Shaping a nanobody against a DUF1398 domain-containing protein

The surface this nanobody covers on its target, a DUF1398 domain-containing protein, takes in one face of a helix, nearby strands and loops, and the end of the chain. It mixes exposed hydrophobic side chains with charged ones, notably lysines. All structures and outcomes here are computed rather than measured, so read every effect on binding as a prediction.

The target sequence: MNDQQRQIAQLCKKGAEDNTIDFSEIVKQLIKAGFDRYVVDFCTGNITYYLPNGESLTLKASEEKTPIAELFNIKAIQEAIKEAQLKVINYTYKGFCKKMMVAGCVGYMVSFLGKRAVYFGRTGETHVEYFPK

The starting nanobody: QVQLQESGGGSVQAGGSLRLSCVASGSTDNILVMDWYRQAPGKQRELVAGILTTGFTRYGDFVKGRFTISRDNAKNTVYLQMDSLKPEDTAVYYCAAFAFTSSGGFVTYWGHGTQVTVSS

Predicted structure:
């Protein structure tokens, strides 16, 4: 992994946290830098960016100590995703993450070739959100 | 914004080969993923293969190593090499481009398709 790829991942992470770069721009930047997916782990507070060859970069996200609910509340997860897609008034990525954790989501993966995000709970439940077709 | 033109379809005997091409024109710098889909009469459109602009690929389960997607970025062209063709591969094959828009979202552009017919 070269320094330009590391810099792009860092800029995308910071842009998401600061609400200065939206999701579609993050996806564009990461694809053009050569990444094929990323994974957010709410339990560790880590974001991991992957290259197709198996190399990865793990960055520490801003600390948020919201307890993760035991049960996966699919309705609450879908509502939080809809708010993020619609960019509701006062939307923030940090607020989205808090809502996901309260709803029992322990993490998610964004696959660029799969054109989807997969959200998952601690007991193996999933919700798949596809990009537009 | 993006126009897609498929070519290379036709008729072939079972066990034969065909090579499909898809040339992209227009705002091609915005393309992030190129895919091949197929649709047989009375069936749903299904993924055949996909490729990121950086070369990472995926295939539909039914491909089983018989097809290969590749890309020539200089020509804005994506290829589908189809080997060991079976009558079940008879379908219209569509090129699709998943692209970033200037308004900050995504869009999928579709070609008009090319017919592939495999005779027993």
């Amino acid at each position: 992994m070269n320094d330009q790829q590391r810099q792009i991942a860092q800029l995308c992470k910071k842009g998401a946290e600061d609400n200065t770069i939206d999701f579609s721009e993050i996806v564009k930047q990461l694809i053009k830098a050569g990444f094929d997916r990323y994974v957010v782990d709410f339990c560790t507070g880590n974001i991991t960016y992957y290259l197709p060859n198996g190399e990865s970069l793990t960055l520490k996200a801003s600390e948020e100590k919201t307890p993760i609910a035991e049960l996966f509340n699919i309705k609450a997860i879908q509502e939080a995703i809809k708010e993020a897609q619609l960019k509701v008034i006062n939307y923030t990525y940090k607020g989205f993450c808090k809502k996901m954790m309260v709803a029992g989501c322990v993490g998610y993966m964004v696959s660029f070739l799969g054109k989807r995000a997969v959200y998952f709970g601690r007991t193996g439940e999933t919700h798949v959100e596809y990009f537009p077709k | 914004q993006v126009q897609l033109q498929e070519s290379g379809g036709g008729s072939v005997q079972a066990g034969g080969s065909l090579r499909l091409s898809c040339v992209a024109s227009g705002s091609t710098d915005n393309i992030l993923v190129m895919d091949w889909y197929r649709q047989a009469p009375g069936k749903q459109r299904e993924l055949v293969a996909g490729i990121l602009t950086t070369g990472f690929t995926r295939y539909g389960d039914f491909v089983k190593g018989r097809f290969t997607i590749s890309r020539d970025n200089a020509k804005n062209t994506v290829y589908l090499q189809m080997d060991s063709l079976k009558p079940e591969d008879t379908a219209v094959y569509y090129c699709a481009a998943f692209a970033f828009t200037s308004s900050g979202g995504f869009v999928t552009y579709w070609g008009h398709g090319t017919q592939v017919t495999v005779s027993s």

Numbering runs sequentially along each chain and follows no antibody scheme. In the starting model, the nanobody's CDR1 loop sets Leu32 against the target helix and pairs Asp35 with target Lys115. In CDR2, Leu52, Phe56 and Arg58 gather around target Leu113, while CDR3 brings Phe98, Phe100 and Phe106 to the interface. Each mutant is made from, and compared with, the parent sequence, meaning the best design so far.

Asn30Asp + Arg58Asn gives a predicted gain. Binder Arg58 hydrogen bonds to the backbone of target Leu113 but sits near the like charge of target Arg116. Asparagine gives up that bond and still rests against Leu113, so relief of repulsion may be the benefit. Position 30 has no steady contact before or after, though its share cannot be separated. Both swaps join the parent sequence.

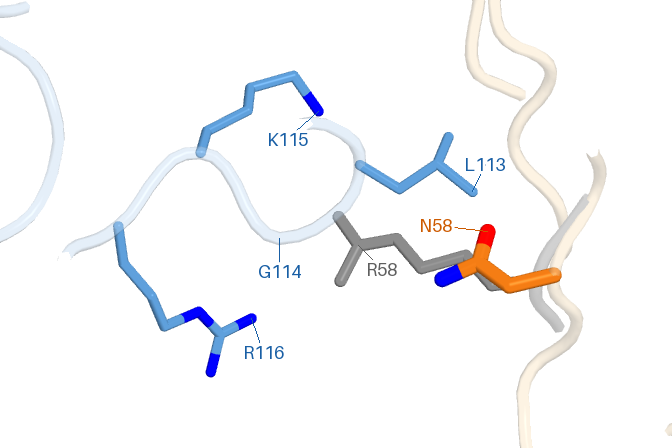
Arg58Asn, with the old side chain in gray, the new one in orange, and target Leu113, Gly114, Lys115 and Arg116 in blue. Each close-up shows one of several predicted models, with close polar atoms joined by dashes; some don't hold up in repeat predictions, and the text doesn't count them.

Gly105Asp + Phe106Tyr is strongly disfavored by the calculation. Binder Phe106 nestles among target Phe23, Ser24, Val27 and Phe131. Tyrosine hydrogen bonds to the Ser24 backbone and reaches target Pro132, but loses both aromatic partners. Aspartate at 105 also loses glycine's faint contact with Ser24, so either swap could be responsible.

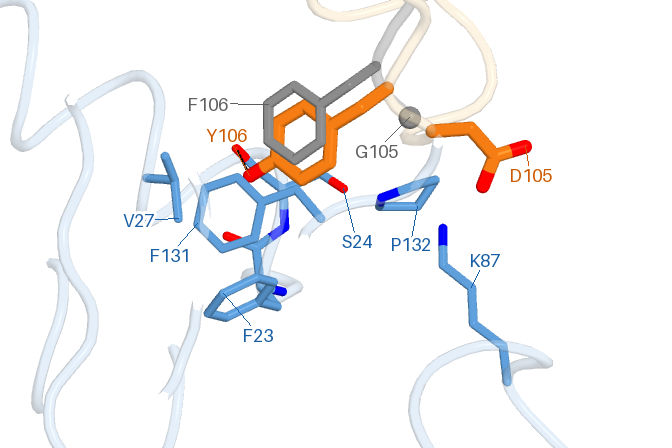
Gly105Asp + Phe106Tyr, with target residues including Phe23, Ser24, Val27, Phe131 and Pro132.

Phe98Tyr + Gly105Asn comes out behind in the prediction. The tyrosine keeps the ring's contacts with target Lys115 and Phe131 and adds a hydrogen bond to the backbone of target Pro132. Asparagine at 105 finds no steady partner where glycine grazes target Ser24. An added hydrogen bond is not enough to carry this pair.

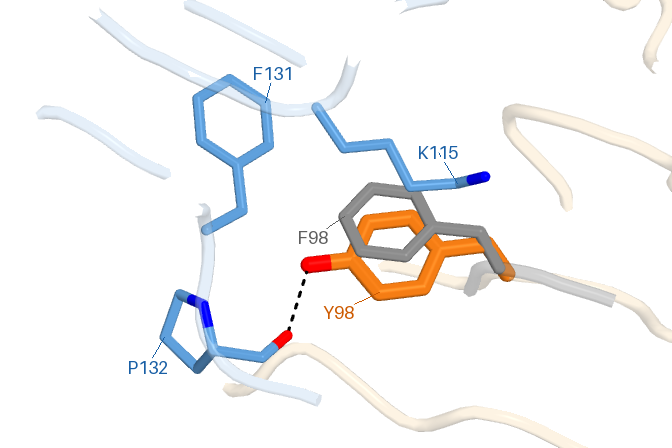
Phe98Tyr beside target Lys115, Phe131 and Pro132.

Gly105Asn alone is also a predicted loss, so it could account for the previous result. Both residues only brush target Ser24, and the contacts offer no explanation. Glycine can adopt backbone angles that other residues resist, and CDR3 may need that freedom here.

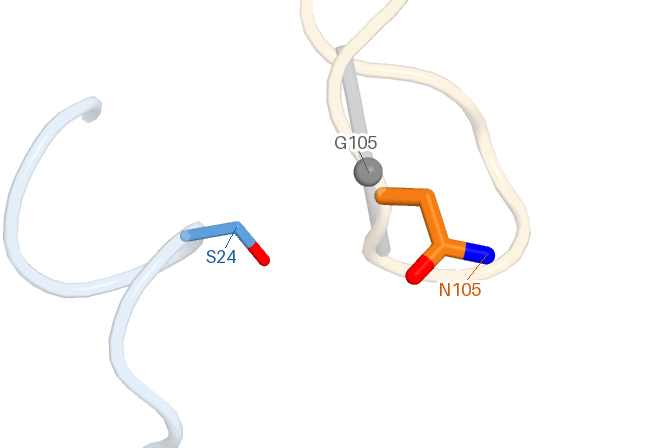
Gly105Asn near target Ser24.

Thr54Asp + Phe106Arg brings a large predicted loss, and the model cannot place the nanobody reliably. In the parent sequence, Thr54 lies lightly against target Ile31, Lys32 and Gly34, while Phe106 occupies a mostly hydrophobic patch. Burying a charge at either site could be costly, because it must shed water without an assured partner.

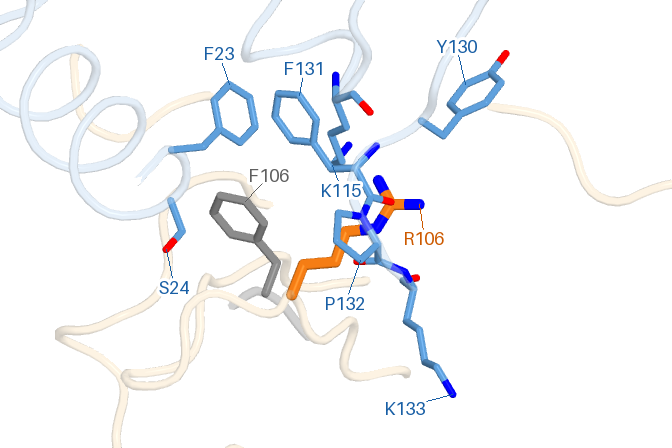
Phe106Arg laid onto the parent's pose, with target residues including Phe23, Ser24, Phe131 and Pro132.

Leu52Val falls far behind in the prediction. Binder Leu52 spans target Ile31, Asp36, Phe112 and Leu113, whereas valine reaches only Leu113. Valine is hydrophobic too, but it is shorter and branches closer to the backbone, which suggests that reach and shape matter at this position.

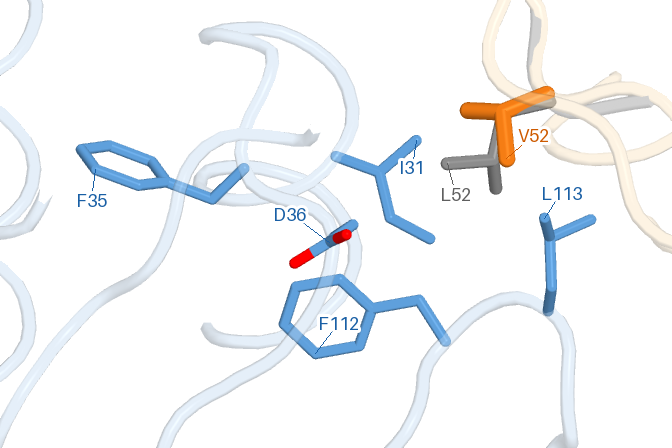
Leu52Val among target Ile31, Phe35, Asp36, Phe112 and Leu113.

The calculation heavily disfavors Leu52Asn + Thr53Tyr. No dependable binding arrangement emerges, so there are no new contacts to read. Asparagine puts a polar group where leucine makes broad contact, and tyrosine adds a bulky ring where threonine just skims target Ile31. Lost packing and crowding are both plausible causes.

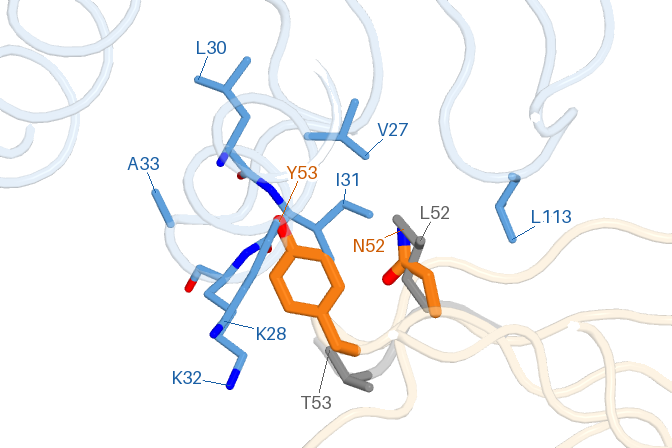
Leu52Asn + Thr53Tyr laid onto the parent's pose, with target residues including Val27, Ile31, Lys32 and Leu113.

Phe100Ser comes out ahead in the prediction. The binder's phenylalanine lies across target Ser24, Glu25 and Lys28, a polar stretch of the helix, while serine makes only glancing contact with Ser24 and Lys28. Meanwhile binder Asp30, introduced earlier, gains a salt bridge to target Lys28. Removing the ring may free that lysine to meet a better-suited partner. Ser100 is carried forward.

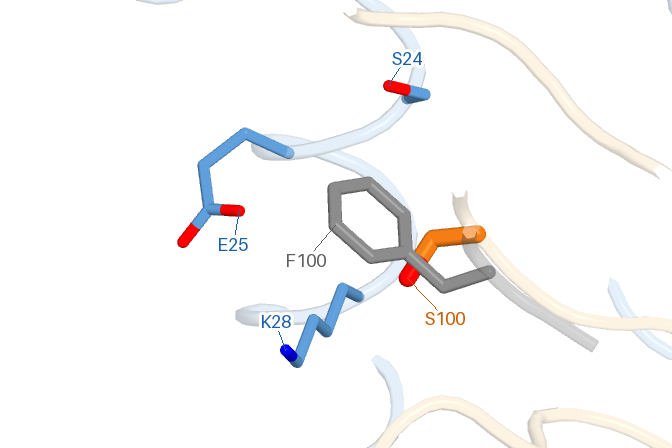
Phe100Ser beside target Ser24, Glu25 and Lys28.

With Asp29Asn + Asp35Leu, the predicted loss is large. Binder position 29 loses its backbone hydrogen bond to target Lys32, and position 35 loses its salt bridge to target Lys115. The nanobody settles into a different orientation, with Leu35 against target Gln7. The charge pair may help fix the original placement, although this mutant does not isolate it.

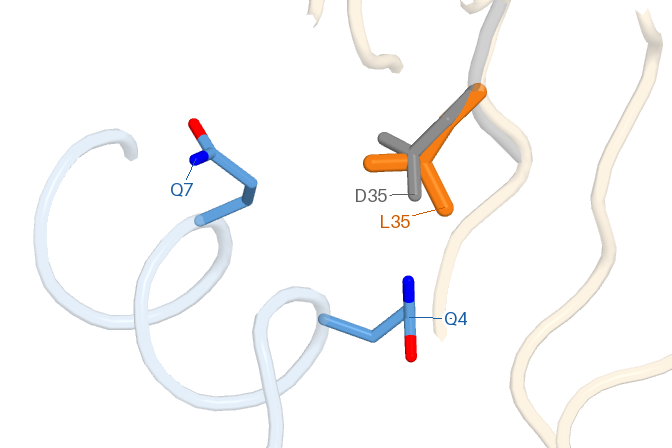
Asp35Leu near target Gln4 and Gln7, with the old binder laid onto the new pose.

Asp35Glu + Phe98Tyr is favored by the calculation. Glutamate keeps the salt bridge to target Lys115 on a longer side chain. Tyrosine again lies against target Lys115 and Phe131 and hydrogen bonds to the Pro132 backbone, this time with binder Gly105 intact. Together they appear to outweigh the lost contacts of binder Val33 with target Lys115 and binder Phe106 with target Val27. Both enter the parent sequence.

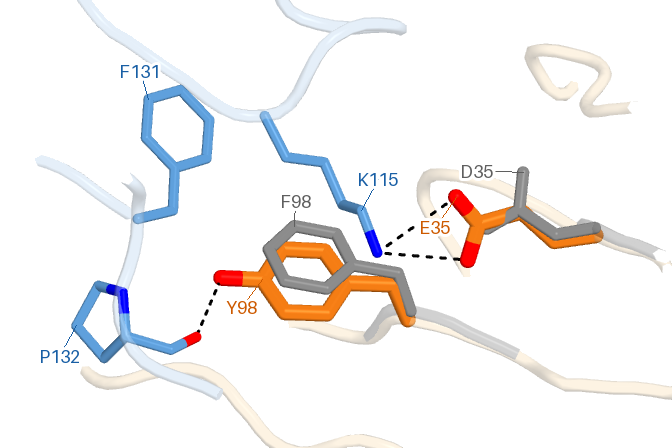
Asp35Glu + Phe98Tyr with target Lys115, Phe131 and Pro132.

Thr53Asn + Phe56Val yields a predicted gain. Where threonine hardly meets target Ile31, asparagine presses against it and hydrogen bonds to its backbone. Valine at 56 keeps target Pro52 and Leu113 but lets go of Asp36. Elsewhere, binder Thr54 and Ser100 settle against target Gly34 and Ser24 respectively, while binder Leu52 loses Ile31. The new bond and the smaller side chain may both help, and the pair is kept.

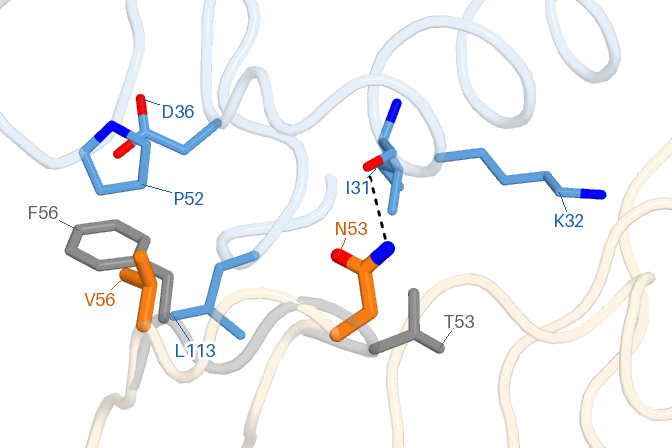
Thr53Asn + Phe56Val with target Ile31, Lys32, Asp36, Pro52 and Leu113.

Gly50Leu ends up far behind in the prediction, with no trustworthy model of the complex. Binder Gly50 sits just within reach of target Leu113. A leucine there probably takes up room that the target side chain needs, so a light contact need not mean a gap to fill.

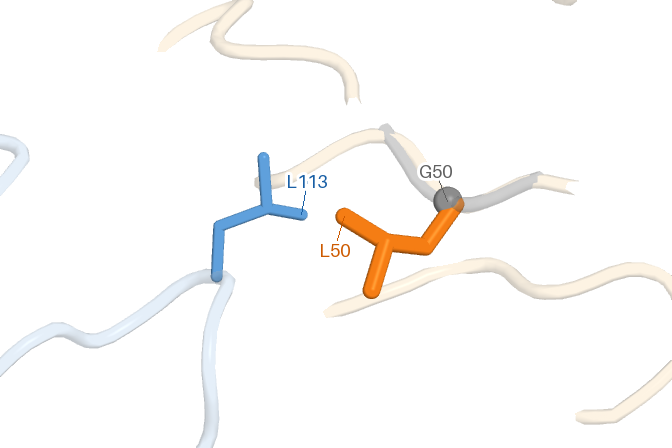
Gly50Leu laid onto the parent's pose, next to target Leu113.

Thr57Val leaves the prediction essentially unchanged. The two side chains are similar in shape and both only graze target Leu113, so the hydroxyl seems to matter little. The parent sequence keeps threonine.

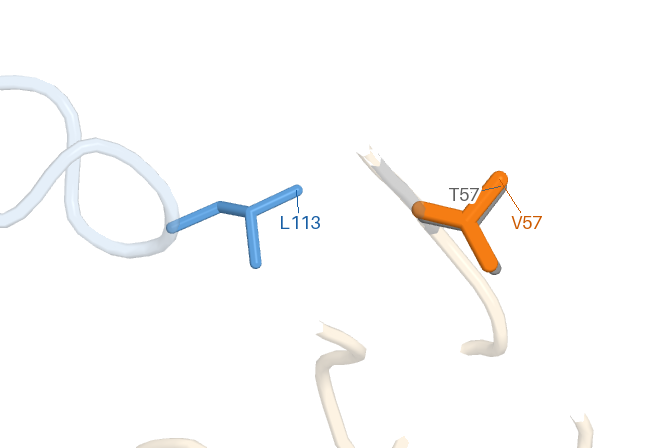
Thr57Val near target Leu113.

Val107Ile is about neutral in the calculation. Neither residue holds a steady contact with the target, so the extra carbon presumably has nothing to engage. Valine stays.

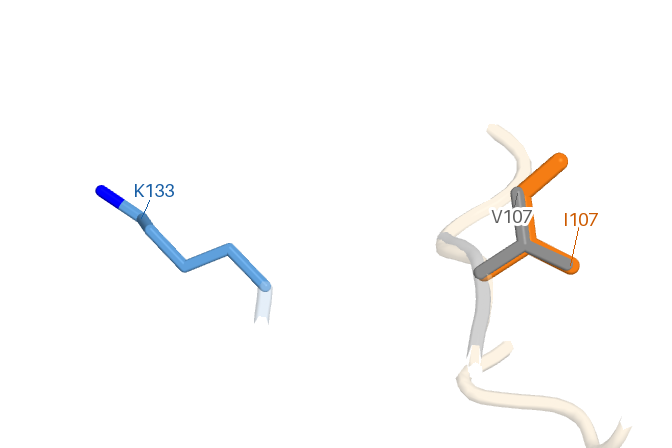
Val107Ile with target Lys133.

Leu32Ala + Ser103Ile produces a large predicted loss. Alanine gives up leucine's contacts with target Lys28 and Ile31, and isoleucine loses serine's slight touch on target Asp22. The effects spread: binder Val33 leaves target Leu113, binder Phe106 leaves target Pro132, and binder Gly104 loses its backbone hydrogen bond to target Ser24. Leu32 may help seat the nanobody on the helix, though the CDR3 swap could also be the cause.

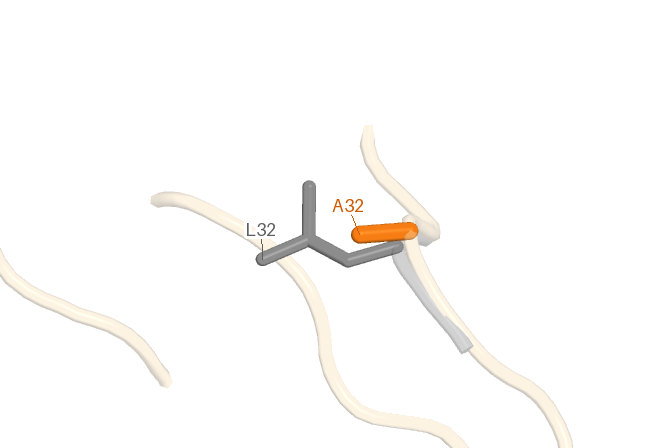
Leu32Ala, with the old binder laid onto the new pose and no target residue close enough to draw.

The best design overall carries Asn30Asp + Asp35Glu + Thr53Asn + Phe56Val + Arg58Asn + Phe98Tyr + Phe100Ser. It comes out far ahead of the start in the prediction, and its interface is modeled with confidence.

Its sequence: QVQLQESGGGSVQAGGSLRLSCVASGSTDDILVMEWYRQAPGKQRELVAGILNTGVTNYGDFVKGRFTISRDNAKNTVYLQMDSLKPEDTAVYYCAAYASTSSGGFVTYWGHGTQVTVSS

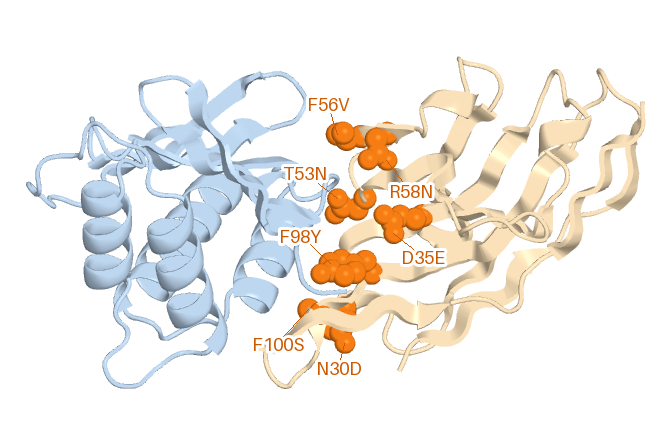
The final complex, with the target in pale blue, the binder in pale orange and the side chains that differ from the start as orange spheres.

Against this target, the predictions favor well-fitted hydrophobic contacts. Binder position 52 does best with leucine against target Asp36 and Leu113, and even valine is a poor substitute. Phe106, beside target Phe23 and Phe131, and Leu32, on target Lys28 and Ile31, also look worth keeping, though that evidence comes from paired swaps.

Around those contacts, the predictions favor acidic side chains at binder positions 30 and 35, facing target Lys28 and Lys115, and hydrogen bonds from binder Asn53 and Tyr98 to the target backbone at Ile31 and Pro132. A small polar residue suits binder position 100, while neutral Asn58 and compact Val56 fit beside target Leu113. Of these swaps, only Phe100Ser is tested alone.

The calculations argue against replacing the binder's glycines at 50 and 105, or leaving a large ring at 100 over the polar stretch of helix. More tentatively, they also disfavor removing the acid at 35, adding a charge at 54 or 106, and placing a positive side chain near target Arg116.